Q: Which surface of the target does the binder cover? The target is cytochrome b-c1 complex subunit 7 from Tetranychidae: MRLFRTLLYKVTAEDTSKATLGRLMFKLNEYCKFGLYHDDVYPDEEHEAVTREAVRRLPSEIYHARNFRHIQAMQLDIQKEYLPENQWTSYEDDLKNGRYLQPYIKEVTAELKEREDWEKNHMK

The starting antibody Fv is: VH: EVQLVESGGGLVQPGGSLRLSCAASGFTFLFRSMTWVRQAPGKGLEWVSYIRNFIAGTYYADSVKGRFTISRDNSKNTLYLQMNSLRAEDTAVYYCARSRAWSPSSRPSVWGQGTLVTVSS VL: DIQMTQSPSSLSASVGDRVTITCQASQDIGGSLNWYQQKPGKAPKLLIYDADTLRTGVPSRFSGSGSGTDFTFTISSLQPEDIATYYCQQSGIFDWTFGQGTKVEIK

Structure prediction before any mutation:
């Protein structure tokens, strides 16, 4: 993907540039075309155990909705199709609702760090 | 608990073909880009091929382009490398590796144990 | 095509020594540089990603720094289990090239 870096465009003031880049990055990632949220795909890089525990802690409604979105994405992959455009996740919806795992990831991460700190201080 | 297990390596004659498989478990395979990297005996690491999650984006090193085909079956959590027109210089341990979730670039983070391919008369 | 050049090609050091490996990219790659450890007969292991981010579970004696074209990998106090070949790899521009490797041995 040699063109990824060249698609970045420096527009104007920092705040405007940041919002424009965020929207561009959202479109480039394409997960919206499968009806997915950010945290369906990128909940936490390289921390599978943390992500699994965070998902386990989700409220029932959020958990089942997440599972539906994953199943739909798998079906779309088999069909090699996107959703109809009117069903794509909007950037605004993803910003508002797409980070649903982050509070739980933060909670689990803090608990693991506290356990590690305790073990270092009380080993032996 | 994240595991990648390569298979399908072996001895093959020049001009022959071989298909490598990589079985994945312990993560959501559908959301991960996948990579093949090889290492000739006593040599360094060489990127071979890359496949994106979902959308069929495939990328090849110039040394294998036209001869190797990367593919995936997301229903079986399996990555493949079809190797045709094999040459002696393709002799290497072939690793499959998992890249970042939904990334246009290859950053191998979790690696399999490798499978040896020997191309010799 | 980006060439990644590591220095030195090999080194010997004593247990407890500070070890430094450098990696130069032929073009600006921002912070998109990763460091791998490969022990003999084993698969490579990702230690550091995005130039300076230590992967979870990797000992704190490992560190990385740099941006643009010049990157540094450091082992603050070399341990016997750190005998390995270390590779840098850029992930910013296709073809995601590896450096040639640096072999680290205990004296």
């Amino acid at each position: 993907m040699r063109l990824f870096r060249t698609l970045l465009y420096k527009v104007t003031a920092e705040d405007t540039s940041k919002a424009t880049l965020g929207r561009l990055m959202f479109k480039l990632n394409e997960y919206c075309k499968f009806g997915l949220y950010h945290d369906d795909v990128y909940p936490d890089e390289e921390h599978e155990a943390v992500t699994r525990e965070a998902v386990r802690r989700l409220p029932s409604e959020i958990y089942h909705a997440r599972n539906f979105r994953h199943i739909q994405a798998m079906q779309l992959d088999i069909q090699k199709e996107y959703l109809p455009e009117n069903q794509w996740t909007s950037y605004e919806d993803d910003l508002k609702n797409g980070r649903y795992l982050q509070p739980y990831i933060k909670e689990v991460t803090a608990e693991l760090k506290e356990r590690e700190d305790w073990e270092k201080n009380h080993m032996k | 608990e994240v595991q990648l297990v390569e298979s399908g390596g072996g001895l093959v004659q020049p001009g022959g073909s071989l298909r490598l498989s990589c079985a994945a478990s312990g993560f959501t395979f559908l959301f991960r880009s996948m990579t093949w990297v090889r290492q000739a005996p006593g040599k360094g690491l060489e990127w071979v091929s890359y496949i994106r999650n979902f959308i069929a984006g495939t990328y090849y090193a110039d040394s294998v382009k036209g001869r190797f085909t990367i593919s995936r079956d997301n229903s079986k959590n399996t990555l493949y490398l079809q190797m045709n027109s094999l040459r002696a210089e393709d002799t290497a341990v072939y690793y499959c590796a998992r890249s970042r979730a939904w990334s246009p670039s290859s950053r191998p983070s979790v690696w399999g144990q490798g499978t040896l391919v020997t191309v010799s008369s | 095509d980006i060439q990644m050049t590591q220095s030195p090609s090999s080194l010997s050091a004593s247990v407890g020594d500070r070890v430094t490996i450098t990696c130069q990219a032929s073009q600006d790659i921002g912070g998109s540089l990763n460091w791998y450890q490969q022990k003999p007969g084993k698969a490579p292991k990702l230690l550091i990603y995005d130039a300076d981010t230590l992967r979870t579970g990797v000992p704190s004696r490992f560190s990385g720094s740099g941006s643009g074209t010049d990157f540094t990998f450091t082992i603050s106090s070399l341990q016997p289990e750190d005998i390995a070949t270390y590779y840098c790899q850029q992930s910013g521009i296709f073809d995601w090239t590896f450096g040639q490797g640096t072999k680290v041995e205990i004296k």

A: A largely helical one. Numbering each chain sequentially, heavy L30, F31 and F54 cover a hydrophobic patch including target F34, L36, V41, A73 and M74. Arginines from both chains meet target E45, E46 and E48. All structures and outcomes here are computed, not measured.

Q: If we swap in heavy Y59F, does the binder hold on any differently?

A: Not really; predicted binding is the same as before. This CDR-H2 position makes no steady target contact with or without its hydroxyl.

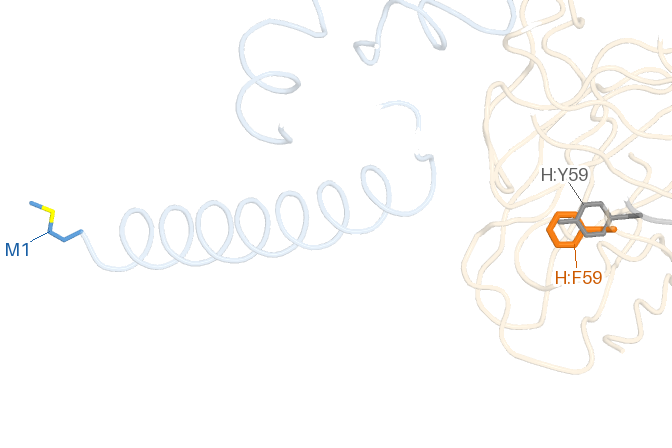
Heavy Y59F near target M1, with the old side chain gray, the new one orange and target residues blue. Here and below, any dashes link polar atoms that lie close in one sampled model; some don't hold up in repeat predictions, and the text doesn't count them.

Q: Would light T56M make binding worse or better?

A: Neither, as modelled. In CDR-L2, threonine hydrogen-bonds to target H47 and rests against it. Methionine loses the bond but also reaches target V50 and L112, perhaps an even trade.

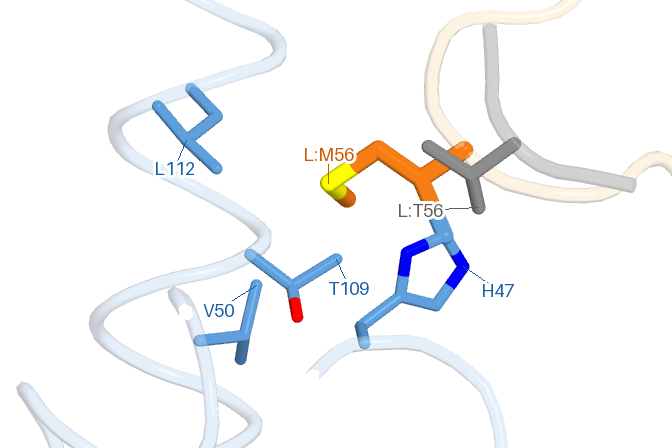
Light T56M with target H47, V50, T109 and L112.

Q: Does heavy F54S strengthen or weaken the complex?

A: It is predicted to do neither. The CDR-H2 ring lies against target F34, L36, A73 and D77. Serine instead hydrogen-bonds to D77, the binder shifts, and heavy W102 picks up L36. These changes may offset the missing ring.

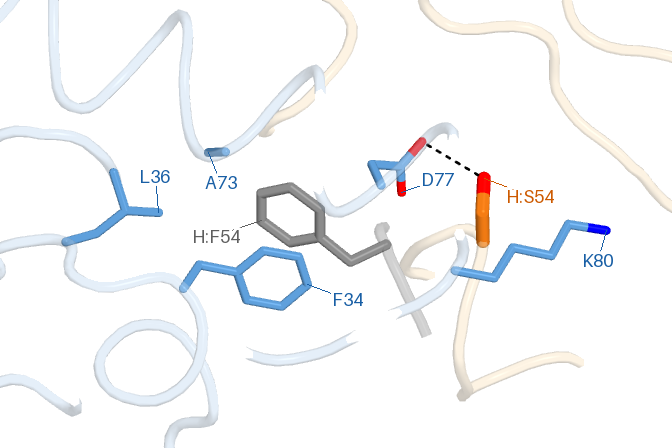
Heavy F54S with target F34, L36, A73, D77 and K80.

Q: Assess whether heavy T28I damages binding.

A: It doesn't; predicted binding improves. Threonine in CDR-H1 has no steady partner, whereas isoleucine meets target H70, plausibly extending the hydrophobic contact, although heavy I55 leaves target F34. This mutant becomes the parent sequence.

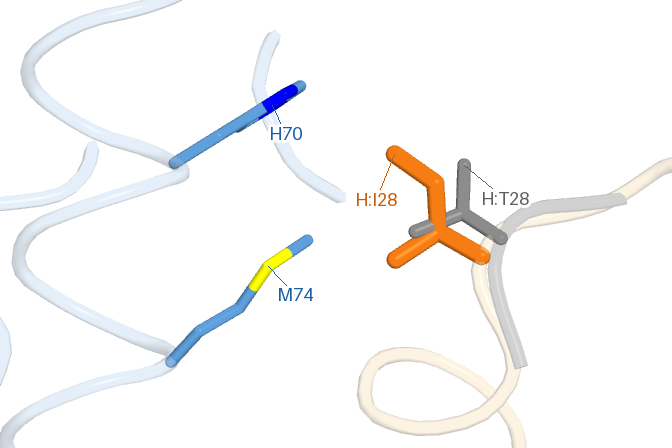
Heavy T28I with target H70 and M74.

Q: Claim: heavy W102Y binds better than the parent sequence. Agree or disagree?

A: Agree, it is predicted to bind better. The CDR-H3 tryptophan, well engaged at the start, only grazes target N29 and Y42 in this parent. Tyrosine settles against N29 and adds a backbone hydrogen bond to it, while heavy L30 loses target M74. The smaller ring may seat more easily. The substitution is kept.

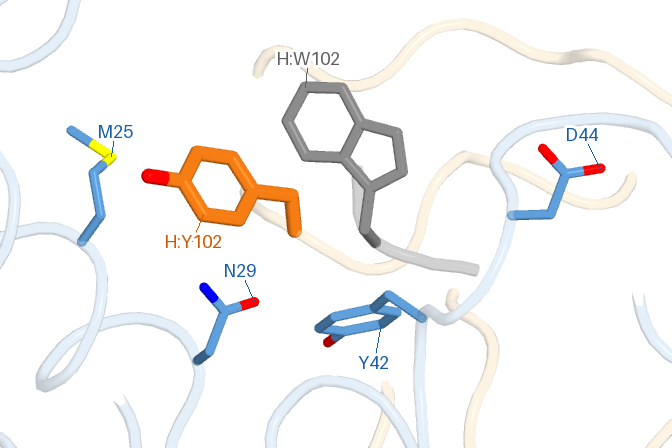
Heavy W102Y with target M25, N29, Y42 and D44.

Q: With heavy Y102H + light R55Q swapped in, does the hold change?

A: Not really, by prediction. Histidine trades target N29 for Y42, and the CDR-L2 glutamine gives up arginine's contact with target E46, just brushing H47. The binder shifts: heavy R32 pairs with E46, while heavy R98 loses its salt bridge to E48. Neither substitution can be judged alone.

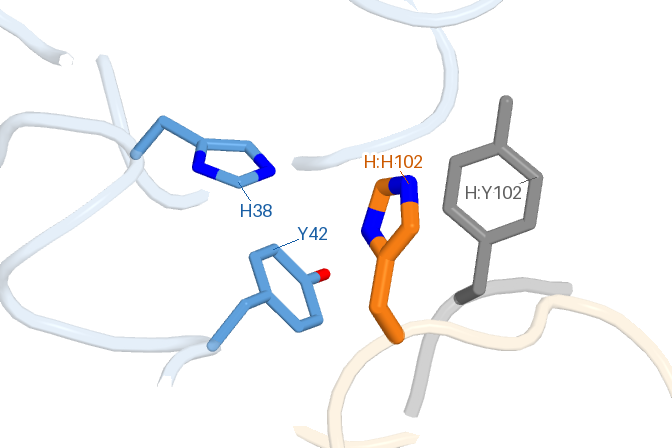
Heavy Y102H with target H38 and Y42, the old binder laid onto the new pose.

Q: Would heavy I55R make this a worse binder or a better one?

A: Better, as computed. Isoleucine in CDR-H2 only skims target E30 and Y82. Arginine lies along target K80 and Y82 and hydrogen-bonds to the E81 backbone, and heavy L30 regains target M74. A side chain that donates hydrogen bonds seems to suit this loop. The mutant is the new parent sequence.

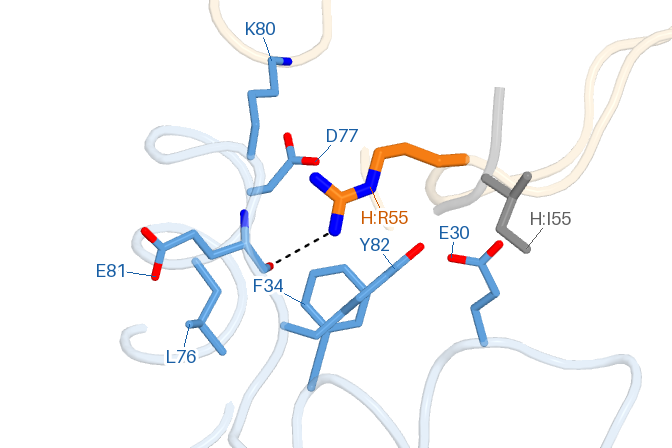
Heavy I55R with target E30, D77, K80, E81 and Y82.

Q: Is the complex stronger or weaker with light I93Q?

A: Neither, in the prediction. The CDR-L3 isoleucine touches target R5, whereas glutamine hardly reaches M1 and R5. Heavy R100 gains a salt bridge to target E45, with no net benefit.

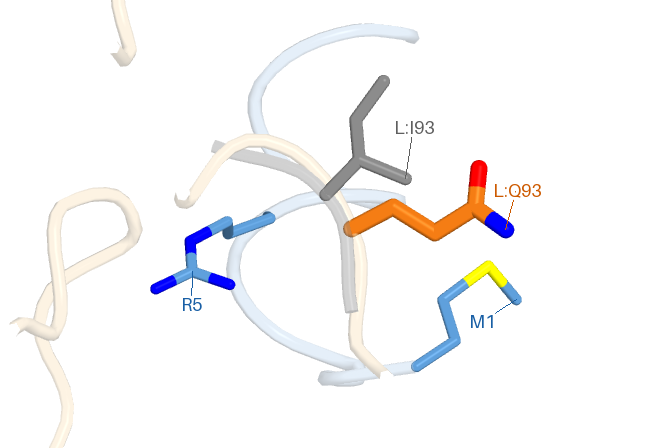
Light I93Q with target M1 and R5.

Q: Assess whether light D95F harms binding.

A: It doesn't; modelled binding is stable. Neither the acid nor the ring finds a steady partner from this CDR-L3 position, and heavy R32 lets go of target E45 without evident cost.

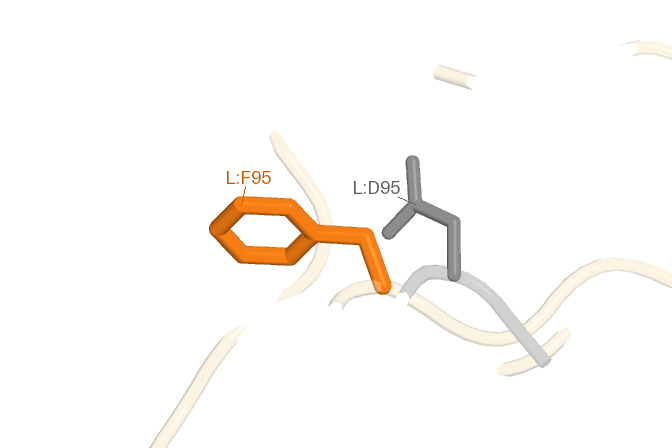
Light D95F, with no target residue close enough to draw.

Q: Claim: light I93S outperforms the parent sequence. Agree or disagree?

A: Disagree; predicted binding is about equal. Serine drops the contact with target R5 altogether. Together with the glutamine mutant, this suggests that contact contributes little.

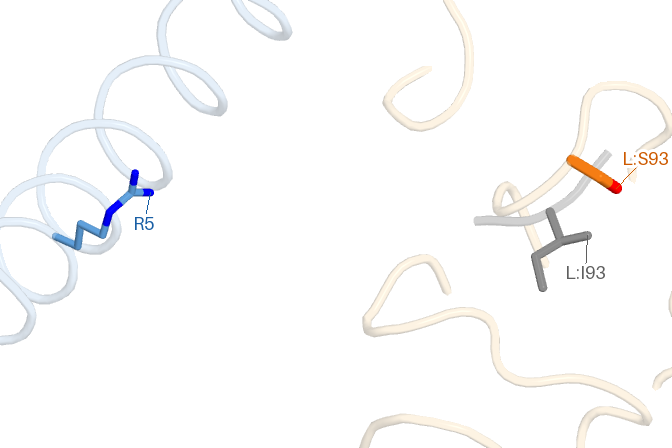
Light I93S with target R5.

Q: If we swap in heavy P104T + light F94W, is the hold any different?

A: Not really; it is expected to stay the same. In CDR-H3, threonine loses proline's contact with target F4. In CDR-L3, tryptophan meets target R5, where phenylalanine meets M1. Contacts with this end of the target again seem dispensable. Neither substitution is kept.

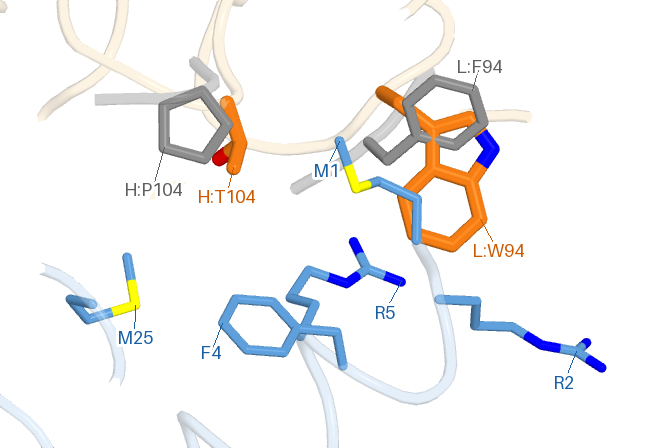
Heavy P104T + light F94W with target M1, R2, F4, R5 and M25.

Q: Would heavy S105I + heavy R107H make binding worse or better?

A: Better, by prediction. Position 105 has no steady target contact before or after, and histidine gives up arginine's salt bridge to target E46. The binder shifts, bringing heavy P104 onto target N29 and taking light Y49 off E46. The direct contacts don't explain the gain; CDR-H3 may be reshaped. Both substitutions enter the parent sequence, and neither can take the credit alone.

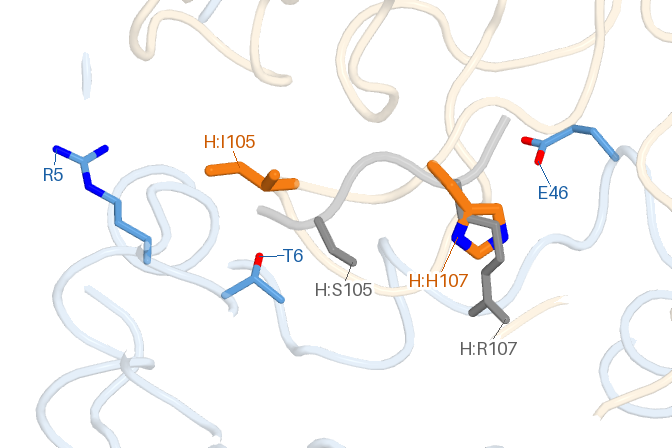
Heavy S105I + heavy R107H with target R5, T6 and E46.

Q: Does heavy R55N strengthen or weaken the complex?

A: Neither, as modelled. In this parent, arginine forms a salt bridge with target D77 besides its contacts with K80, E81 and Y82. Asparagine makes only a hydrogen bond to D77, yet does about as well, so polar bonding may matter more than length or charge. Arginine stays.

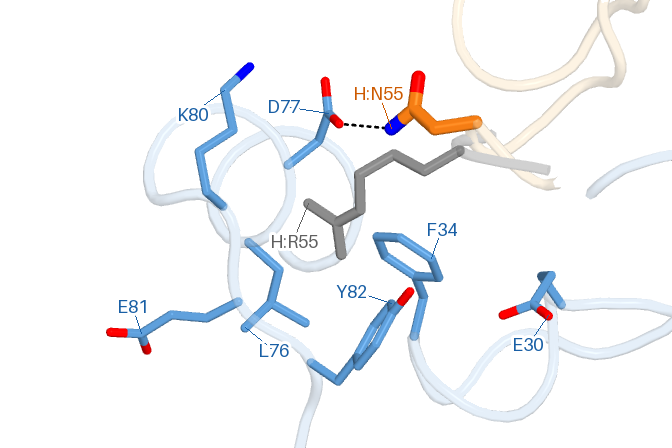
Heavy R55N with target D77, K80, E81 and Y82.

Q: Assess whether heavy F54V damages binding.

A: It does; predicted binding suffers. The ring now sits among target E30, Y31, F34, L36 and V41, while valine only brushes E30 and F34. The binder shifts, breaking the bonds from heavy N53 to target Y42 and heavy R55 to target D77, despite new contacts at target N29 and I78. Serine is tolerated in the starting design, so either the ring matters more in its new setting or valine lacks serine's compensating hydrogen bonding. Phenylalanine stays.

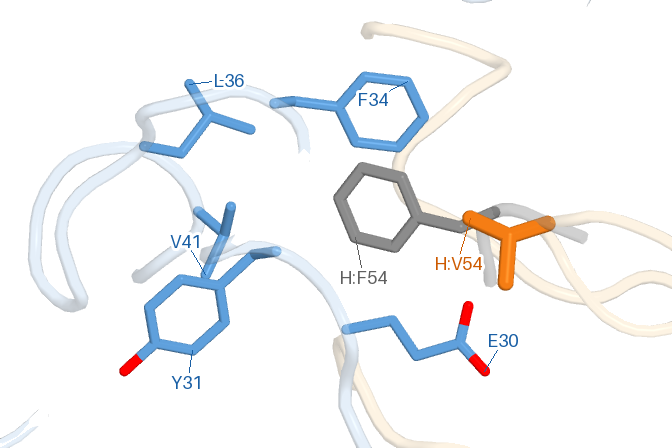
Heavy F54V with target E30, Y31, F34, L36 and V41.

Q: Which design is best overall?

A: The one carrying heavy T28I + W102Y + I55R + S105I + R107H, with the light chain unchanged. Its predicted binding is far better than the start's, and its interface is modelled with confidence: VH: EVQLVESGGGLVQPGGSLRLSCAASGFIFLFRSMTWVRQAPGKGLEWVSYIRNFRAGTYYADSVKGRFTISRDNSKNTLYLQMNSLRAEDTAVYYCARSRAYSPISHPSVWGQGTLVTVSS VL: DIQMTQSPSSLSASVGDRVTITCQASQDIGGSLNWYQQKPGKAPKLLIYDADTLRTGVPSRFSGSGSGTDFTFTISSLQPEDIATYYCQQSGIFDWTFGQGTKVEIK

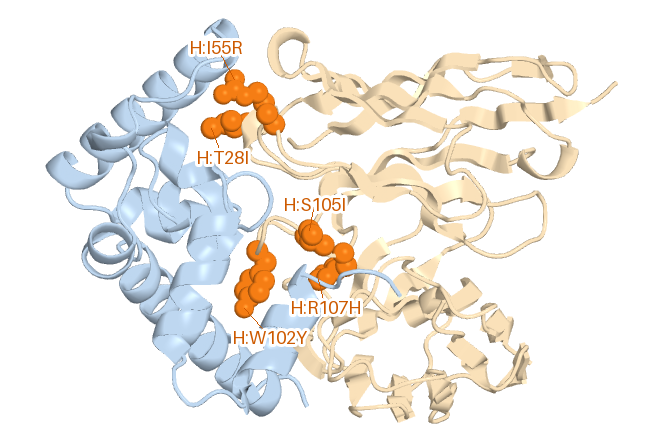
The final complex, with the target pale blue, the binder pale orange and side chains that differ from the start as orange spheres.

Q: What does this target want from a binder?

A: The predictions favor an interface carried by CDR-H1 and CDR-H2. Hydrophobic heavy I28, L30 and F31 cover target H70, A73, M74, L36 and V41, and an aromatic ring at heavy 54 lies against target Y31 and F34. Heavy 55 suits a hydrogen-bond donor, arginine or asparagine, near target D77. Around these, heavy R32 pairs with target E46, and heavy N53 and N74 hydrogen-bond to target Y42 and D77.

In CDR-H3, they favor tyrosine over tryptophan at heavy 102, and I105 with H107 as a pair, although none of these holds a steady contact in the final model. The light-chain substitutions tried bring no predicted gain. Avoid valine at heavy 54, and avoid assuming that every salt bridge must be preserved.